The starting design was an 84-residue, three-helix minibinder, modelled against the strands and neighbouring loops of the bacterial UPF0235 protein DMD35_15285. All structures and binding effects described here were computed rather than measured, so however plausible, they remain predictions.

Target sequence: MRVDVKGTVVRVAVHVQPRASRSEIIGQHGAALKVRLQAPPVEGAANEALVRLLADSLGVPQRSVRVVAGAISRSKMVEVEGTTEDAVRALALPRNVTRRRSDG

Starting design: QSELERQFFENMANMVSFAESMQARLRRRGMSAAAARRVAERRSAVYEPRAEQLMRLIRRERREAGGPEAAAEDAAEEAEEAAQ

The two are predicted to dock like this:
């Protein structure tokens, strides 16, 4: 999975599967992060769900997550401000933990 | 890390640049932000077939490197996506 850093922004490709029963990050899919979204495949709804999922998963405000290309495509480019390359790469790791933790 | 992953990411980056450049041009001609975005998104869709082709090639390359078990898992995942 490729992740680029541009100044304070992390850029990652995302592959989206819409019409899922819930929104979740699946893992690596080719060079992209695969996600399932609880959203219809209509303009805007999938992107809003994606922004919400990634912002929640990375602990950043939704305004820090932006779909910069592929808004009507399953393959999208996303930029995230206020996160790290390592945090984004960690989203793709397979793991049994399904809860966010703060105790570290 | 592979050349195919580099080409995939470069193709996606080119889609971003194309869309941004188109939006700026349309905005200079007086189009609203929303309308310019919609047109640029439709036009940047020309990058989608290559993105899909590269993704399939990357999965095939990984399947070949990962042996029969990895190949079976990858093929099953691909079939699930195609069924949508």
């Amino acid at each position: 999975m490729r992740v680029d850093v541009k100044g304070t922004v992390v850029r990652v490709a995302v592959h989206v599967q819409p019409r899922a029963s819930r929104s979740e990050i699946i893992g690596q899919h080719g060079a992209a992060l695969k996600v399932r979204l609880q959203a219809p495949p209509v303009e805007g709804a999938a992107n809003e769900a994606l922004v919400r999922l990634l912002a929640d998963s990375l602990g950043v405000p939704q305004r820090s997550v932006r779909v910069v290309a592929g808004a009507i495509s399953r393959s999208k480019m996303v930029e995230v401000e206020g996160t790290t390359e390592d945090a984004v790469r960690a989203l793709a790791l397979p793991r049994n933990v399904t809860r966010r933790r703060s105790d570290g | 890390q592979s050349e195919l992953e580099r080409q995939f990411f470069e193709n996606m980056a080119n889609m971003v640049s194309f869309a941004e450049s188109m939006q700026a041009r349309l905005r200079r001609r007086g189009m609203s932000a929303a309308a310019a975005r919609r047109v640029a998104e439709r036009r940047s869709a020309v990058y989608e077939p290559r993105a899909e082709q590269l993704m399939r090639l990357i999965r095939r390359e990984r399947r070949e490197a990962g042996g029969p078990e990895a190949a079976a898992e990858d093929a099953a995942e691909e079939a699930e996506e195609a069924a949508q």

Helix 1 of the binder laid Phe9, Met12, Met15 and Val16 across a largely hydrophobic surface that included target Ala13, Val68, Ala69 and Met77. Helix 2 ran from the target loop holding Ala71 and Ser73 to target His15 and His29. On helix 3, Glu77 and Glu80 formed salt bridges with target Lys34 and Arg36, respectively. Each round mutated the working design, meaning the best variant so far.

## Round 1: M12I/E48D

The double mutant M12I/E48D underperformed the starting design in silico and was dropped. Met12 on helix 1 had rested against target Ser75, Lys76 and Met77, and Glu48 on helix 2 against target Ser73. The mutant could not be placed reliably on the target. Branched isoleucine may have fitted poorly, or aspartate may have been too short, but the two effects could not be separated.

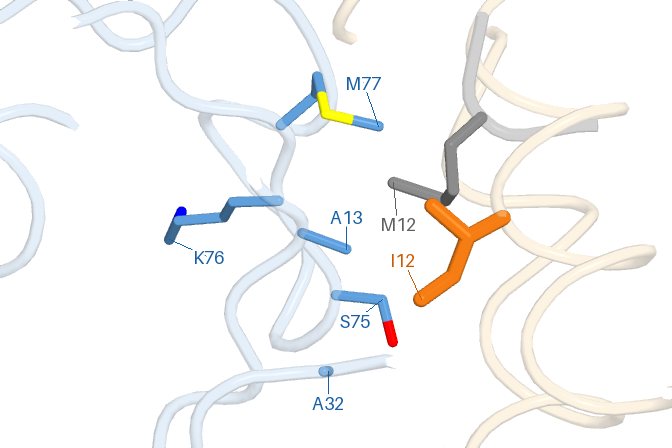
M12I beside target Ser75, Lys76 and Met77, with the old side chain in gray, the new one in orange and target residues in blue. The close-ups each come from a single predicted structure, whose polar contacts are dashed; the description keeps to bonds found in a majority of the models.

## Round 2: E77A

Predicted affinity held steady with E77A, which was not kept. The helix 3 glutamate gave up its salt bridge to target Lys34, and alanine only grazed target His29. That ion pair probably contributed little, as is common when water competes for the charges.

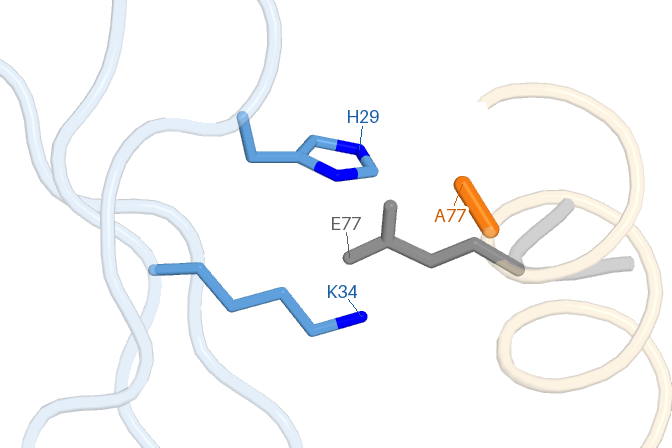
E77A with target His29 and Lys34.

## Round 3: V16L

V16L made no clear difference to predicted binding, so valine stayed. On helix 1, leucine still met target Val68 and Ala69 but exchanged target Met77 for Arg11. The extra carbon apparently shifted the packing without improving it.

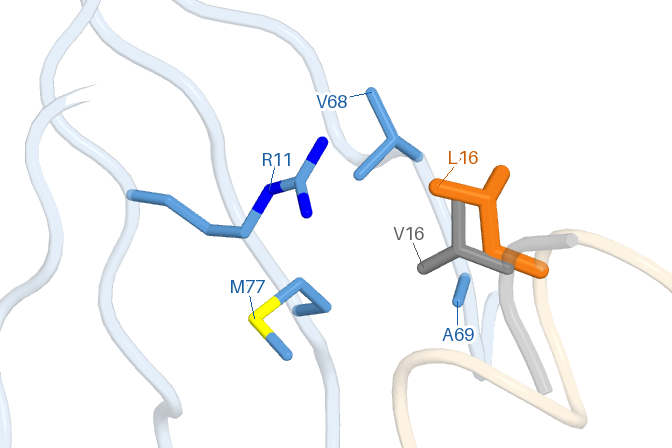
V16L among target Arg11, Val68, Ala69 and Met77.

## Round 4: R43E/R62E

The R43E/R62E variant performed much like the working design in silico and was set aside. Both charge reversals lay on helix 2. Before and after, position 43 had no lasting target contact and position 62 only brushed target Gln28 and Gly30, which probably explains the tolerance.

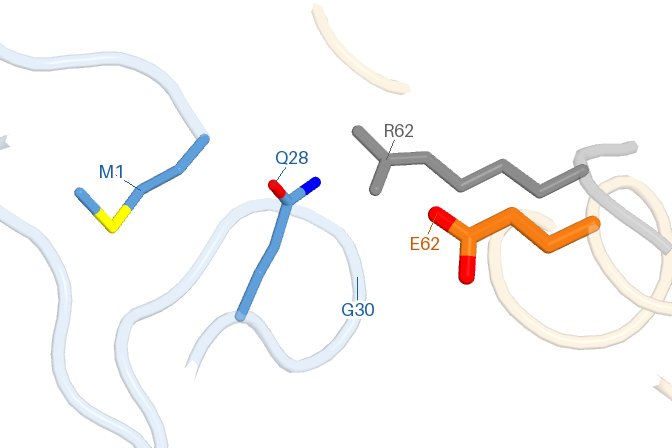
R62E near target Gln28 and Gly30.

## Round 5: E48W

E48W was predicted to diminish binding and was rejected. The helix 2 glutamate had lain against target Ser73, whereas the tryptophan variant gave no dependable model of the complex. The bulky indole may have lacked room beside this target loop.

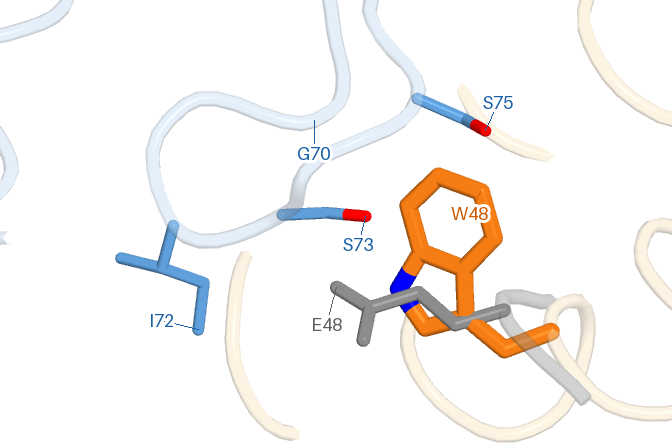
E48W with target Gly70, Ile72, Ser73 and Ser75.

## Round 6: F9W

Predicted affinity rose with F9W, and the mutation entered the working design. On helix 1, phenylalanine had contacted target Arg2, Asp4, Ala13 and Met77. Tryptophan retained these partners and also reached target Val12. Its larger ring probably covered the strands more fully, while offering an NH group suited to the site's polar edge.

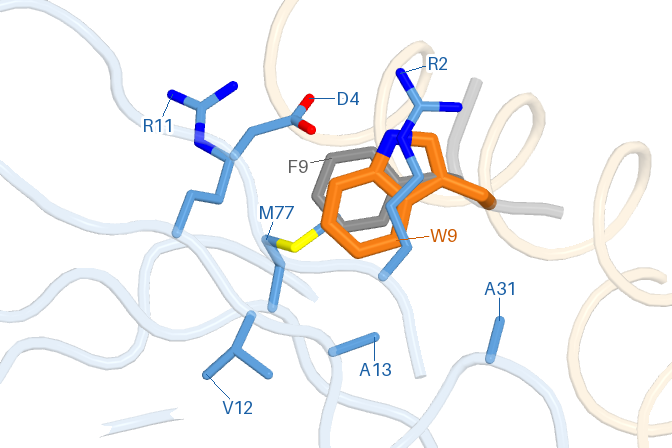
F9W among target Arg2, Asp4, Val12, Ala13 and Met77.

## Round 7: A19V

A19V outperformed the working design in silico and was carried forward. Alanine on helix 1 had made no persistent contact, while valine lightly touched target Val68 and Ala69. Binder Arg37 on helix 2 also gained hydrogen bonds to the backbone of target Val67 and Val68. The benefit may therefore have been partly indirect, with the larger side chain helping to seat both helices.

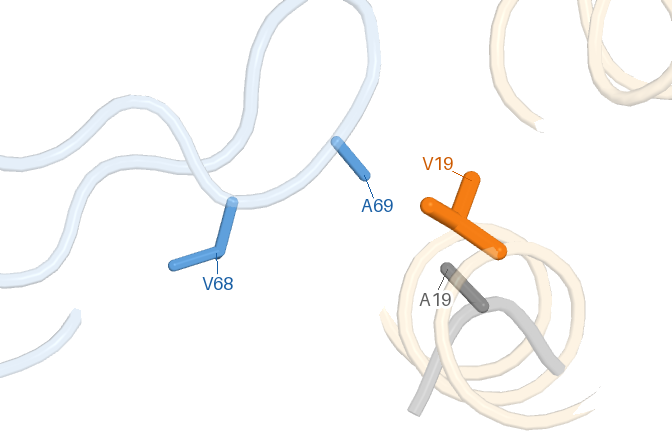
A19V beside target Val68 and Ala69.

## Round 8: R42Y

With R42Y, predicted affinity stayed about level, and arginine was retained. Arg42 on helix 2 had leaned against target Ile72, which tyrosine scarcely reached. The arginine contact thus seemed to matter little.

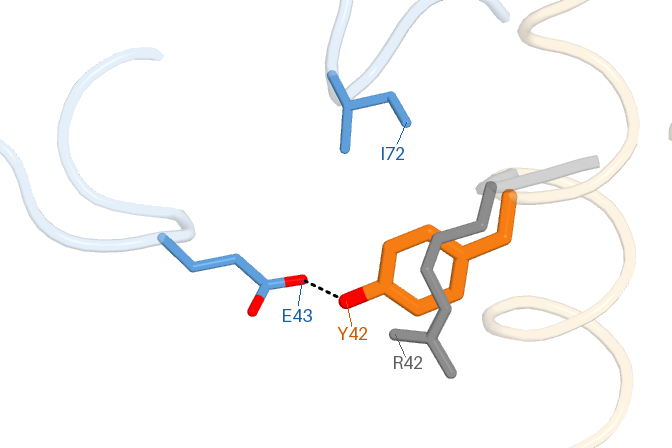
R42Y with target Glu43 and Ile72.

## Round 9: A76E

The A76E variant was expected to bind about as well as the working design and was not adopted. Alanine on helix 3 had no stable target partner, and glutamate only skimmed target Arg36. The charges were complementary, but no salt bridge formed between them.

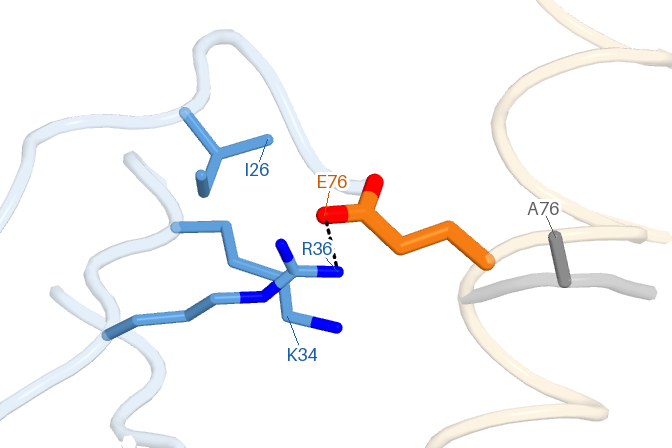
A76E near target Ile26, Lys34 and Arg36, with the old binder superimposed on the new pose.

## Round 10: V19L

V19L left predicted binding essentially unchanged, so Val19 remained on helix 1. Leucine replaced light contacts with target Val68 and Ala69 by firmer packing against Ala69 alone. Valine apparently already supplied the hydrophobic bulk that was useful here.

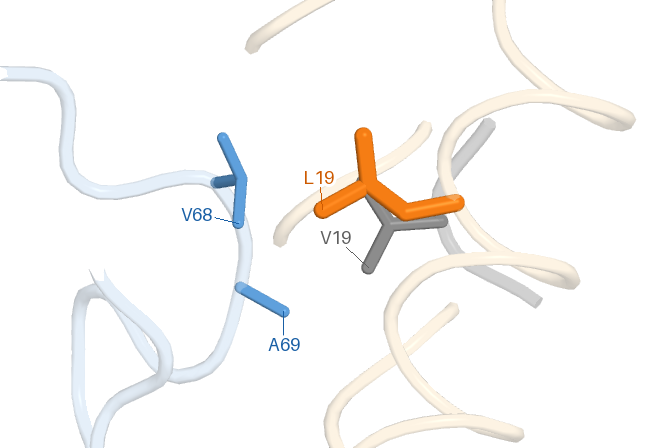
V19L next to target Val68 and Ala69.

## Round 11: E5M

Predicted affinity fell with E5M, and the mutation was discarded. Near the start of helix 1, both glutamate and methionine lay against target Ala31, so the long nonpolar chain found no new partner. A salt bridge between binder Glu81 and target Lys34 disappeared elsewhere, but the local contacts did not explain the decline.

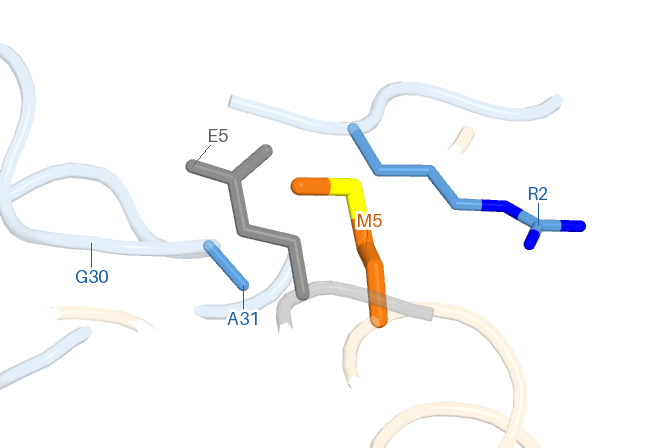
E5M with target Arg2, Gly30 and Ala31.

## Round 12: E5S

E5S was predicted to boost binding and joined the working design. Serine kept the contact with target Ala31, hydrogen-bonded to its backbone and also met target Gly30. Elsewhere, binder Glu20 gained a salt bridge to target Arg11 and binder Arg62 engaged target Gln28 and His29, although some contacts were lost, including a hydrogen bond from binder Trp9 to target Asp4. A small side chain probably let helix 1 settle against this loop better than glutamate or methionine had.

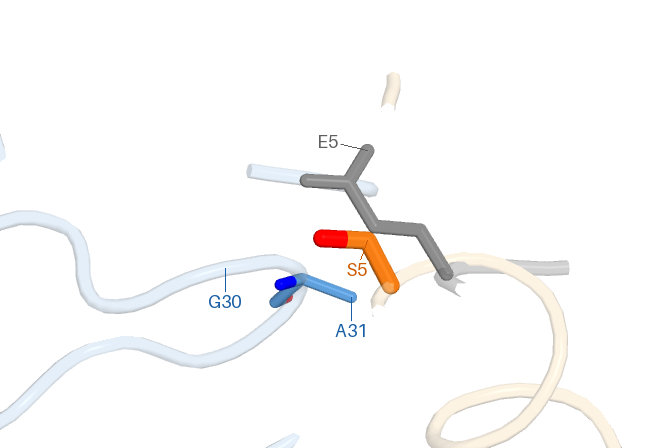
E5S beside target Gly30 and Ala31.

## Round 13: W9F/R42K

The W9F/R42K variant was expected to be a weaker binder and was rejected. Phenylalanine on helix 1 lost the contacts that tryptophan had made with target Arg11 and Val12. On helix 2, neither arginine nor lysine at position 42 now held a target contact. The smaller ring was the likelier cause, since round 6 had compared the same two aromatic residues in isolation.

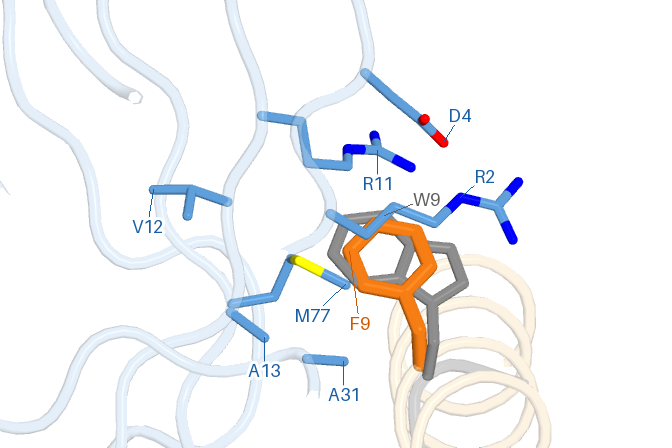
W9F among target Arg2, Asp4, Arg11, Val12, Ala13 and Met77.

## Round 14: E41D/A45M

Together, E41D/A45M outperformed the working design in silico, and both helix 2 mutations were kept. Aspartate stayed against target Ala71 but lost glutamate's hydrogen bonds to the backbone of target Gly70 and Ala71. Methionine reached target Ile72 and Ser73, where alanine had made no lasting contact. New hydrophobic packing against the loop was a plausible explanation, but neither mutation was tested alone, so the gain belonged to the pair.

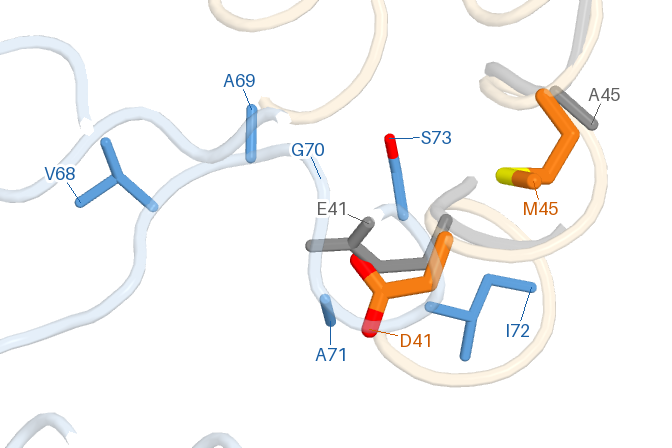
E41D/A45M along target Gly70, Ala71, Ile72 and Ser73.

## Round 15: M55L

M55L underperformed in silico, so methionine stayed on helix 2. Both side chains contacted target His15, leaving no obvious reason for the difference. Flexible, sulfur-containing methionine may have suited the histidine ring better than branched leucine did.

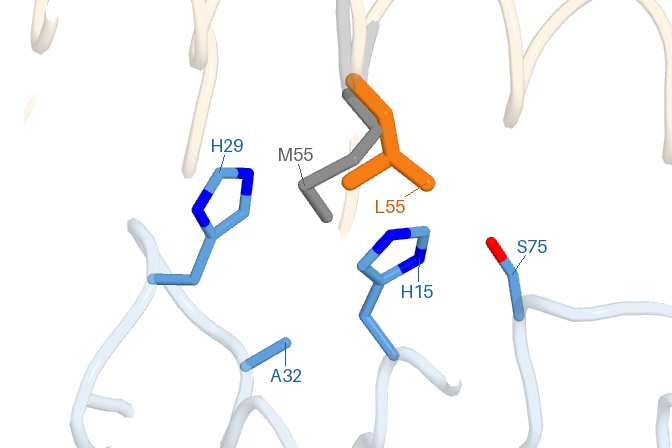
M55L with target His15, His29, Ala32 and Ser75.

## Round 16: R62Q

R62Q had no appreciable effect on predicted affinity and was not retained. Arginine on helix 2 had touched and hydrogen-bonded to target His29, whereas glutamine met target Gly30 and bonded to its backbone. Binder Ser5 lost its hold on that loop, while binder Phe8 and Trp9 gained contacts. These exchanges may have roughly cancelled.

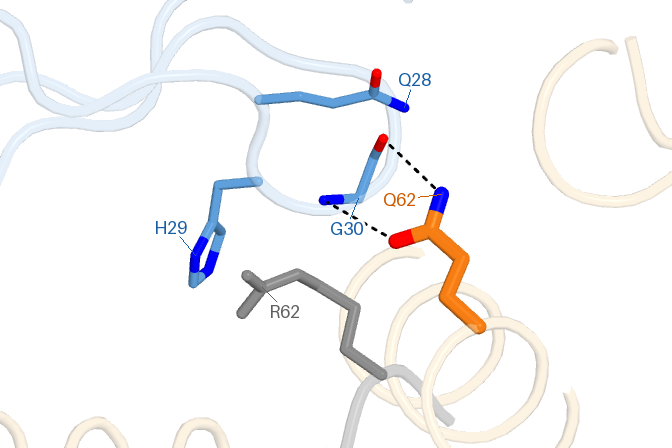
R62Q beside target Gln28, His29 and Gly30.

## Round 17: W9Y

In silico, W9Y roughly matched the working design, which kept its tryptophan. Tyrosine lost contact with target Arg11 and Val12, as phenylalanine had, but formed a hydrogen bond to target Asp4. That bond, unavailable to the phenylalanine side chain, may have compensated for the smaller ring.

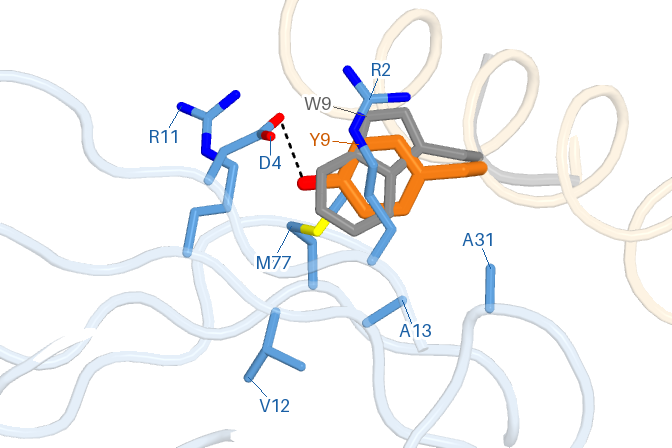
W9Y among target Arg2, Asp4, Arg11, Val12, Ala13 and Met77.

## Round 18: E20A

Predicted binding was much the same after E20A, and glutamate remained. Glu20 on helix 1 had by now come to lie near the like-charged target Glu79, and alanine made no lasting contact. Any relief from repulsion was apparently small, or was offset by lost attraction to target Arg11.

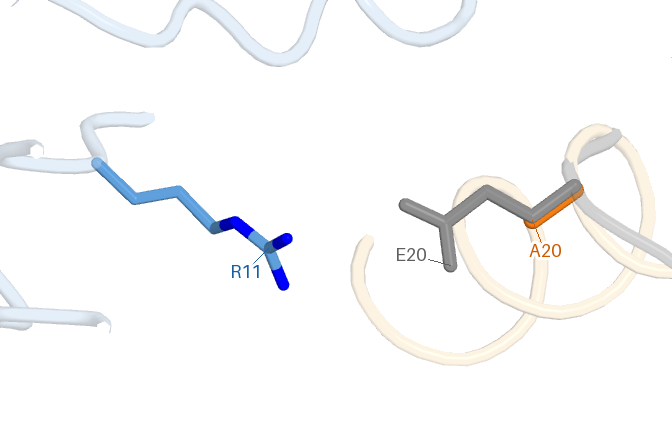
E20A near target Arg11.

## The final design

The best design combined E5S/F9W/A19V/E41D/A45M. It was expected to be a far stronger binder than the starting design, and its interface was modelled with confidence.

Final sequence: QSELSRQFWENMANMVSFVESMQARLRRRGMSAAAARRVADRRSMVYEPRAEQLMRLIRRERREAGGPEAAAEDAAEEAEEAAQ

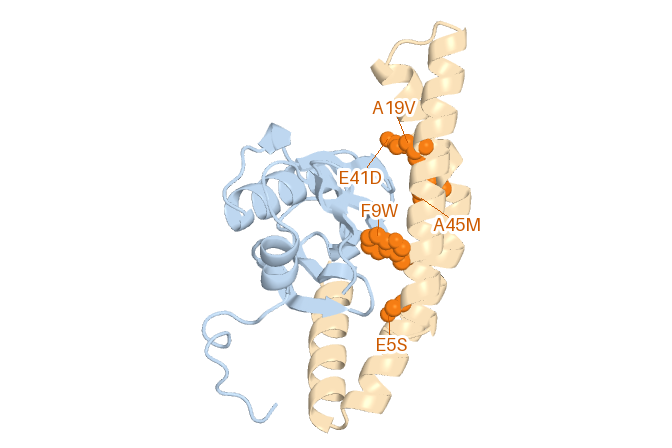
The final complex, with the target in pale blue, the binder in pale orange and the side chains that differ from the start as orange spheres.

## What the target wants from a binder

The predictions favored a hydrophobic face on helix 1 lying across the target's strands. Binder position 9 did best with an aromatic side chain bearing a polar group, either tryptophan or tyrosine. Position 19 preferred valine or leucine to alanine near target Ala69, and position 5 preferred a small serine beside target Gly30 and Ala31. Binder Met12, Met15 and Val16 completed this face, with leucine tolerated at 16.

On helix 2, the predictions favored the Asp41/Met45 pair against the target loop from Ala71 to Ser73, along with Glu48 beside target Ser73 and Met55 against target His15. Helix 3 presented glutamates to target Lys34, Arg36 and Arg74, although changing the charge at binder positions 20, 42, 43, 62, 76 or 77 made little predicted difference. The choices to avoid, on these predictions, were methionine at 5, phenylalanine at 9, tryptophan at 48, leucine at 55, and isoleucine at 12 combined with aspartate at 48.